Client: What surface does this nanobody cover on its target, a dinitrogenase iron-molybdenum cofactor biosynthesis domain-containing protein from Ignavibacteriota?

Target: MKIAICSLSECKYSIIANSISETKYILIYDFIENKVIEKITNNFLNSPSSEIFCAQLLISKGISAVVCQNFEDNAKKLFDAANIQVIEDIQNMMV

Starting nanobody: QVQLQESGGGLVQAGGSLRLSCAASGNLLKLLEMGWYRQAPGKEREFVAAIVLPFIINYADSVKGRFTISRDNAKNTVYLQMNSLKPEDTAVYYCASLKGRYWGQGTQVTVSS

Here is the predicted structure of the unmutated complex.
């Protein structure tokens, strides 16, 4: 099971980015192997539409879930249509 | 579906330690966000700790620095290491899947003074 993590750093102890469009790296994490198997540099940082382009890229990677602090509604719709679980609001995972 | 089974509860003196385990099975997508909750007699169920990945963790303020949540993805098991226990920690502890709202049956923790 592959999980995409929006990160400001290159390691799994990373600071979770505020959004996909602001994330410097996307780490592909293998949940079973408990390791990062791929690191993607975000080449769309300067585009207002970068969240949609990154979402389409991640869908093509065969991920099961994506982690970021926030997602735009259109990106969430794309992930939902692809059966990808969105994990957001990391600092407030209570109740 | 998802099944959750807690273990490791018991009676311990104040200042002592216990380690709770939560064995999980079923749909892995519903097991990514896991947590521990507790309910003391006559009180509402309250949040204790949550874990998504081995490095994405939150704690209730009342347990920070004393409790440690962890997980073993290969065993599909979540742990709660409880140190420096206080009588106020006495409760039934529940393992939960936060997505889909699955709950275990609970394990009793009793801390004597």
């Amino acid at each position: 099971m592959k999980i995409a993590i929006c990160s400001l750093s290159e390691c799994k102890y990373s600071i979770i980015a505020n959004s996909i469009s602001e994330t410097k790296y996307i780490l592909i994490y293998d949940f079973i192997e408990n390791k990062v198997i791929e690191k993607i540099t975000n080449n769309f940082l300067n585009s207002p539409s970068s969240e949609i382009f990154c979402a389409q890229l991640l869908i093509s990677k065969g991920i099961s879930a994506v982690v970021c602090q926030n997602f735009e509604d259109n990106a969430k719709k794309l992930f939902d249509a692809a059966n990808i679980q969105v994990i957001e609001d990391i600092q407030n995972m209570m109740v | 579906q998802v099944q959750l089974q807690e273990s490791g509860g018991g009676l311990v003196q104040a200042g002592g330690s216990l380690r709770l385990s939560c064995a999980a099975s079923g749909n892995l997508l519903k097991l990514l966000e896991m947590g521990w909750y507790r309910q003391a007699p006559g009180k509402e169920r309250e949040f204790v700790a949550a874990i998504v990945l081995p490095f994405i963790i939150n704690y209730a303020d009342s347990v920070k620095g004393r409790f440690t949540i962890s997980r073993d993805n290969a065993k599909n098991t979540v742990y709660l290491q409880m140190n420096s226990l206080k009588p106020e920690d006495t409760a039934v502890y529940y393992c939960a899947s936060l997505k889909g709202r699955y709950w275990g049956q609970g394990t009793q923790v009793t801390v004597s003074s």

Consultant: A largely hydrophobic patch of strands and loops. The binder's CDR1 lies against target M1, I3, F31, S64 and I87, while CDR2 covers I5, Y13, I16, Y29 and M93, among others. The framework reaches target Y29, F31 and M94. Numbering is sequential along each chain, not an antibody scheme. All structures and outcomes here are computed, not measured.

Client: Where does the L29E, L53I mutant land relative to the start?

Consultant: On par in the predictions, so the start remains the running best. In CDR1, E29 trades target S64 for M1 and a backbone hydrogen bond to Q85. In CDR2, I53 keeps target Y29 and F31 but loses I5. The gains and losses may cancel.

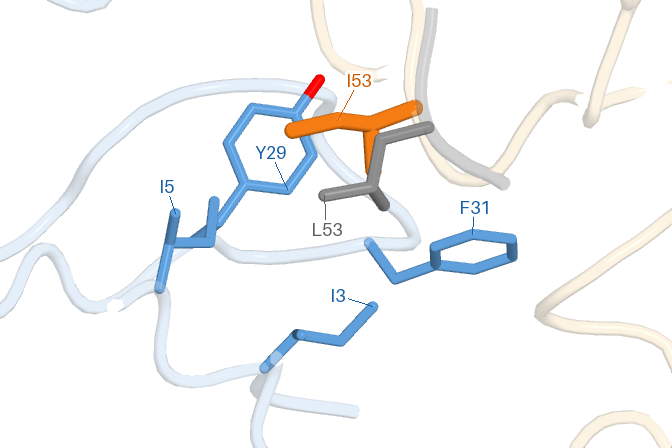
L53I beside target I3, I5, Y29 and F31, with the old side chain gray, the new one orange and target residues blue. Only one of the repeated predictions is pictured each time, with dashes for its possible hydrogen bonds; only those that persist from model to model count as bonds in the text.

Client: Evaluate L53F with F55Q: better binder, worse binder, or equivalent?

Consultant: A worse binder, as modelled. F53 gains target I3 and N34 but loses I5. F55 rests against target I5, K12, Y13 and Y29, whereas Q55 only grazes Y13. Losing that hydrophobic cover is a plausible cause, though neither mutation is tested alone.

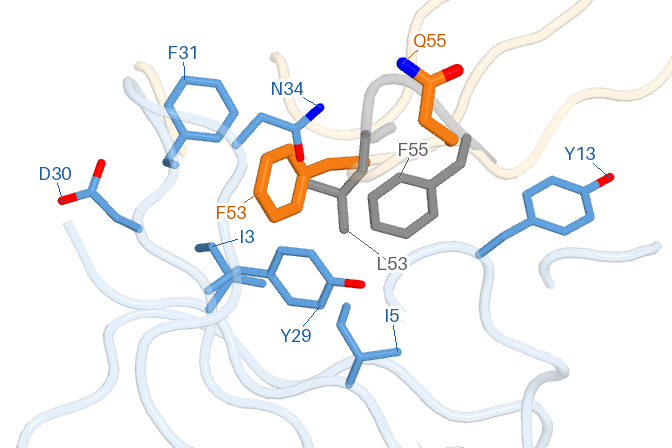
L53F and F55Q near target I3, I5, Y13, Y29, F31 and N34.

Client: Should L28N with P54N be avoided?

Consultant: Not necessarily; its predicted effect is neutral, and it is not kept. N54 hydrogen-bonds to target Y29 and N34, which proline only brushes, but N28 gives up leucine's packing against target M1. The new bonds may merely offset that loss.

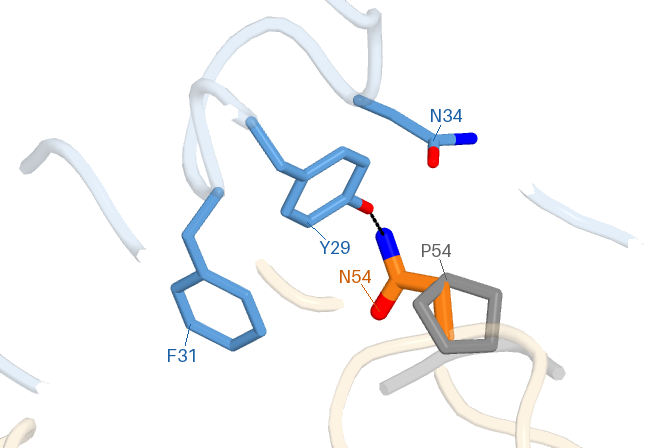
P54N beside target Y29, F31 and N34.

Client: Does the nanobody bind better with F55L and K99R?

Consultant: Yes, it is predicted to, and this becomes the running best. In CDR3, K99 has no stable contact, while R99 hydrogen-bonds to the backbone of target E88 and D89 and leans on M93. Arginine's broad guanidinium group suits backbone carbonyls. L55 keeps target Y13 and adds S14 but loses I5, K12 and Y29. The credit belongs to the pair.

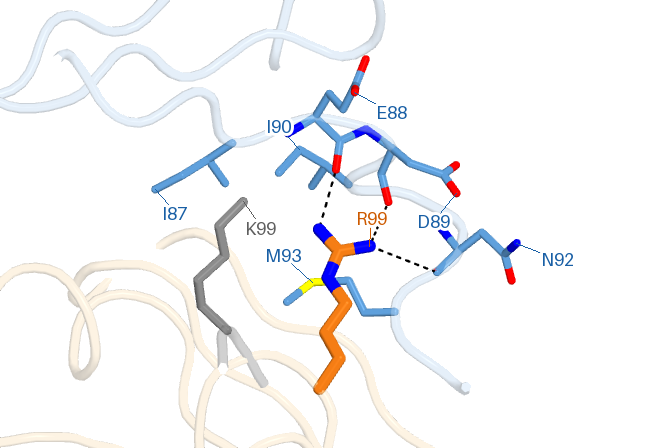
K99R near target E88, D89 and M93, with the old binder laid onto the new pose.

Client: Where does L53Y with R99Y land relative to the running best?

Consultant: Far below it, by prediction. The mutant has no reliable pose, so only the old contacts offer clues. L53 sits among target I3, I5, Y13, Y29 and F31, where tyrosine may be too bulky, and Y99 removes the group that bonds to the target backbone.

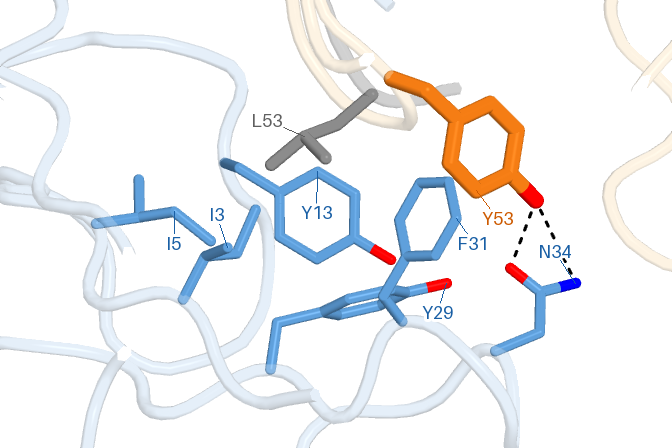
L53Y with target I3, I5, Y13, Y29 and F31.

Client: Is V52L with L55F better, worse, or equivalent?

Consultant: Better in the predictions, and it becomes the running best, retaining R99. L52 keeps valine's contacts with target I87 and M93 and extends to V67. The restored F55 regains target I5 and Y29 while holding Y13 and S14. Together, the larger CDR2 side chains seem to fill the hydrophobic surface more fully.

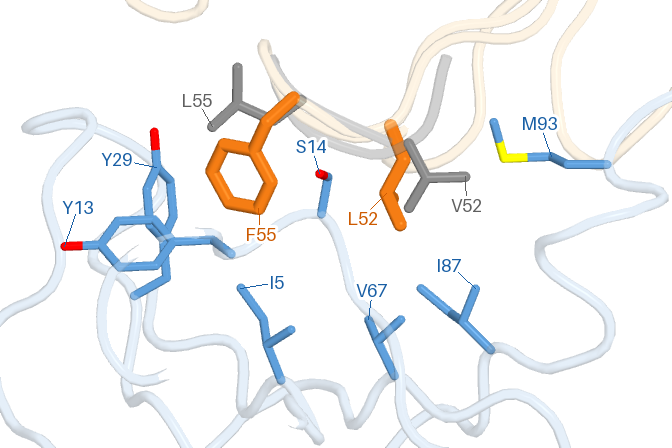
V52L and L55F with target I5, Y13, Y29, V67, I87 and M93.

Client: Should I avoid P54A with N58R?

Consultant: Not necessarily; expected binding is about the same, so the running best stands. Binder position 54 remains at the fringe. N58 hydrogen-bonds to the backbone of target I90 and M93, while R58 bonds to that of Q91 and lies against M93, apparently an even exchange.

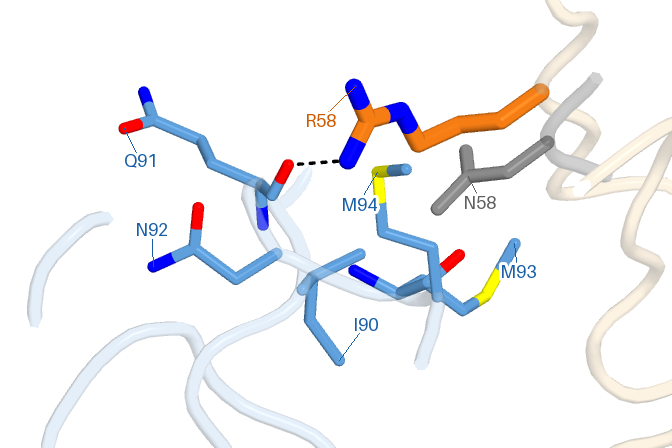
N58R beside target I90, Q91 and M93.

Client: Does binding improve with M34L and N58R?

Consultant: No, it is predicted to worsen. In CDR1, M34 has no lasting contact and L34 only skims target M94. R58 keeps the backbone bond to target M93 but loses I90. Since N58R is tolerated alongside P54A, suspicion falls on M34L, perhaps through altered loop support.

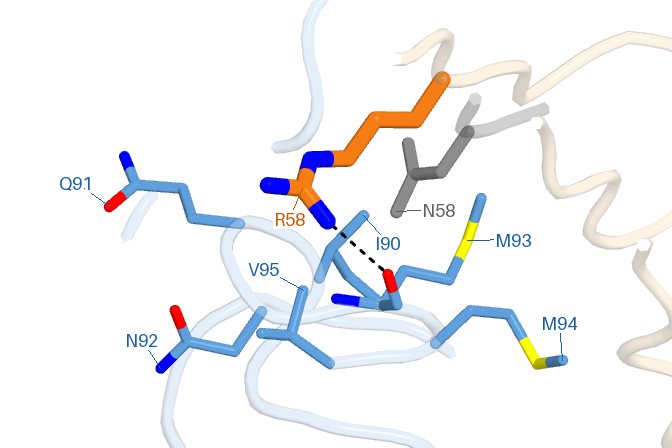
N58R with target I90, M93, M94 and V95.

Client: Where does L29M with N58D rank?

Consultant: Far below the running best, as computed. M29 adds target M1 but loses the backbone bond to Q85. D58 touches target M93 without asparagine's bonds to I90 and M93. Aspartate's side chain cannot donate hydrogen bonds to carbonyls, which may explain part of the drop.

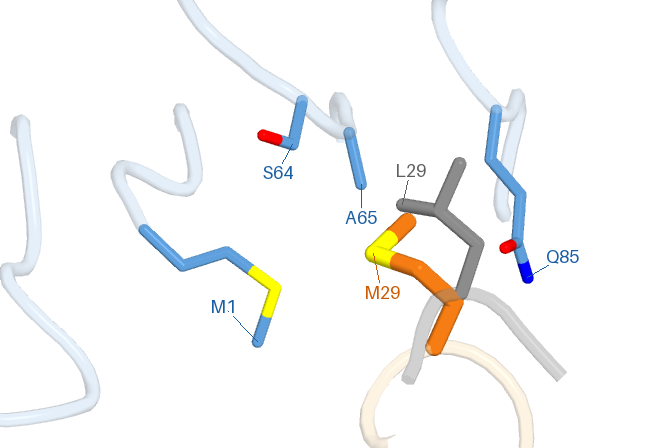
L29M near target M1, S64, A65 and Q85.

Client: How do you rate L29H with F55R?

Consultant: A far worse binder, by prediction. H29 stays against target S64 but loses the Q85 bond. R55 retains target Y13 while giving up I5, S14 and Y29. A charged side chain probably suits this hydrophobic spot poorly, although both mutations may contribute.

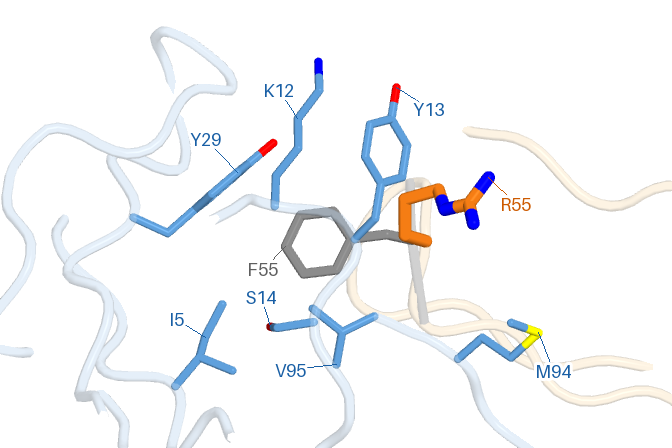
F55R with target I5, Y13, S14 and Y29.

Client: Should N58G with R99K be avoided?

Consultant: Yes, predicted binding drops sharply. Glycine loses the bonds to target I90 and M93, and binder F47 comes away from target M94. K99 still bonds to the target backbone, at E88 and D89, so the loss at position 58 looks the likelier cause.

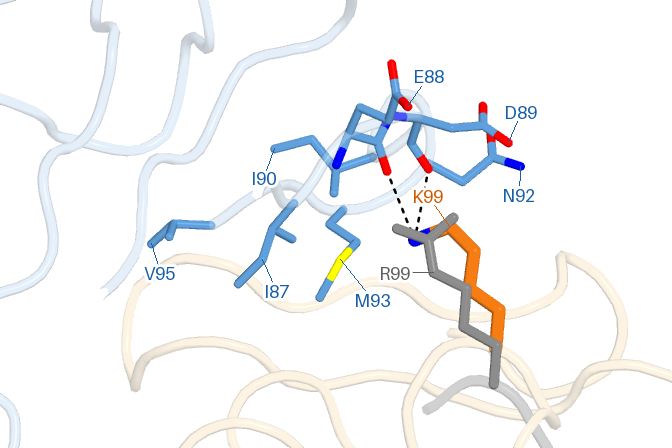
R99K beside target E88, D89 and M93.

Client: Does the nanobody bind better with P54A and L98H?

Consultant: Yes, in the predictions, and both mutations enter the running best. The contacts do not explain why. A54, like proline, only grazes target Y29, and H98 in CDR3, like leucine, only grazes Q85. Elsewhere, binder L53 gains target I3 and binder N73 switches its bond from target N34 to Y29, but both shifts also occur in the neutral P54A, N58R mutant.

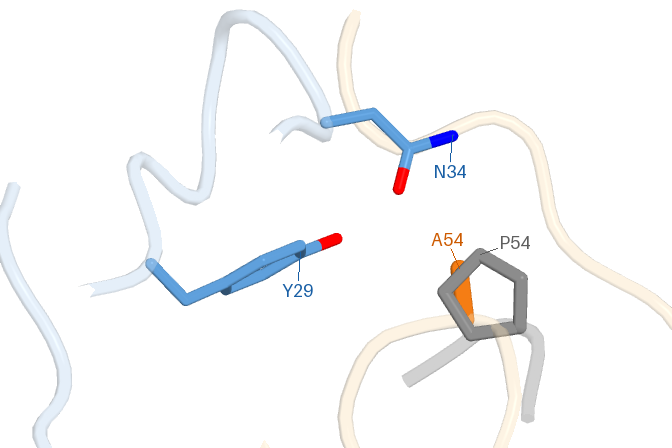
P54A beside target Y29 and N34.

Client: Where does the L52T, I56K mutant land?

Consultant: Far below the running best, as modelled, with no dependable pose. L52 normally meets target V67, I87 and M93, and I56 meets target I16. A small polar threonine and a charged lysine are probably poor partners for those nonpolar residues.

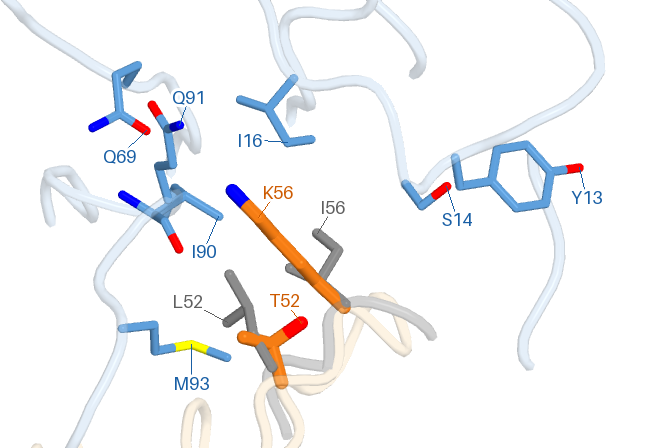
L52T and I56K near target Y13, I16, I90 and M93, with the mutant laid onto the earlier design's pose.

Client: Evaluate G35M with L53W: better, worse, or equivalent?

Consultant: Far worse for predicted binding. In CDR1, M35 loses glycine's faint contact with target V95. W53 trades target I3 for V67, while binder L52 loses target V67 and I87. Tryptophan may crowd its neighbour, though the added bulk at position 35 could also matter.

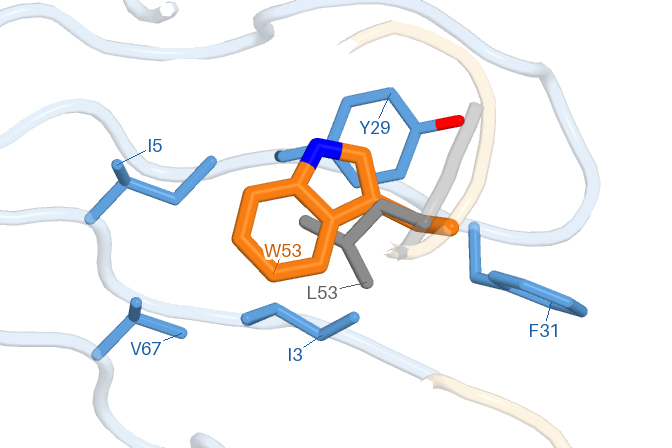
L53W among target I3, I5, Y29, F31 and V67.

Client: Is L32G with L52T something to avoid?

Consultant: Yes, expected binding falls steeply, and the pose is uncertain. Glycine removes the CDR1 side chain that meets target I3, F31 and I87, while threonine shortens the one against V67, I87 and M93. Both mutants carrying L52T fare badly, but neither isolates it.

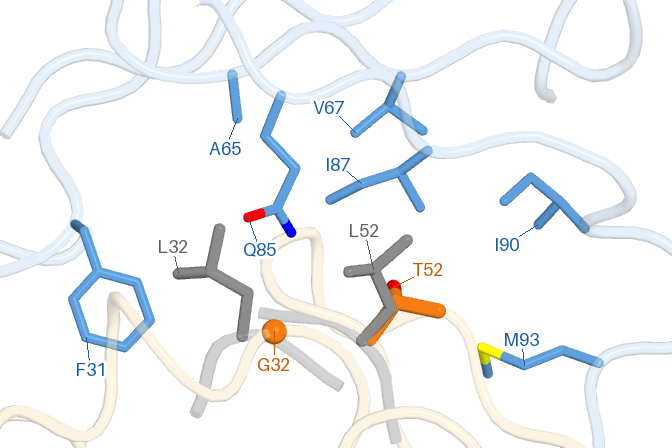
L52T and L32G near target F31, V67, I87 and M93, with the mutant laid onto the earlier design's pose.

Client: Does it bind better with I57T and N58R?

Consultant: No, about the same by prediction, so neither is kept. Binder position 57 only brushes target M93 either way. R58 preserves the bond to that residue's backbone and adds packing against it, with no evident benefit.

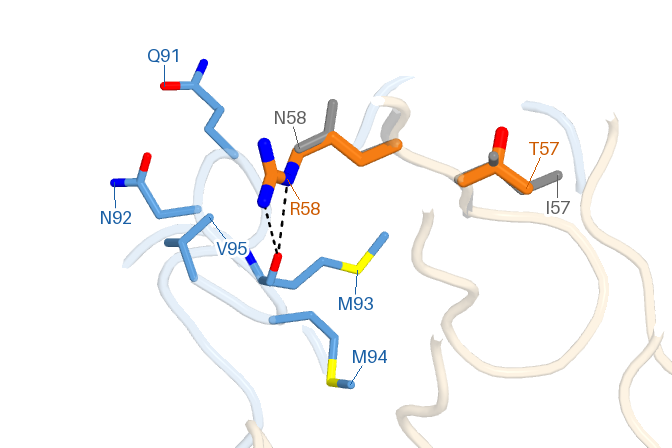
N58R and I57T beside target Q91, N92, M93 and M94.

Client: Which design comes out best overall?

Consultant: The one carrying V52L, P54A, L98H and K99R, with F55 restored. It is predicted to bind far better than the start, with a confidently modelled interface.

Its sequence: QVQLQESGGGLVQAGGSLRLSCAASGNLLKLLEMGWYRQAPGKEREFVAAILLAFIINYADSVKGRFTISRDNAKNTVYLQMNSLKPEDTAVYYCASHRGRYWGQGTQVTVSS

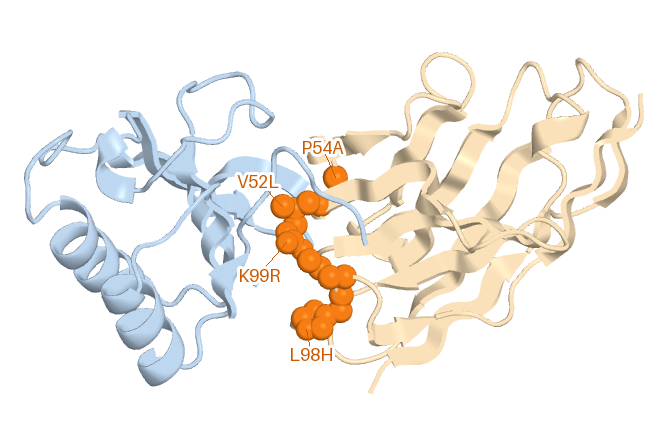
The whole final complex, with the target pale blue, the binder pale orange and side chains that differ from the start as orange spheres.

Client: What does this target want from a binder?

Consultant: The predictions favor a hydrophobic centre: binder L32 against target I3, F31 and I87; L52 against V67, I87 and M93; L53 against I3, I5, Y29 and F31; F55 against I5, Y13 and Y29; and I56 against I16. Isoleucine at 53 and leucine at 55 appear tolerable.

Around that centre, they favor hydrogen-bond donors facing the target backbone: asparagine at 58 for target M93, with arginine sometimes an equal substitute, and arginine at 99 for target E88. In the framework, Y37 and F47 hold target V95 and M94, while R71 and N73 cover F31. Binder A54 and H98 are favored together, for unclear reasons.

They disfavor small or polar replacements at 32 and 52, aromatics at 53, polar or charged residues at 55 and 56, and aspartate or glycine at 58. Each of those warnings is inferred from paired mutations.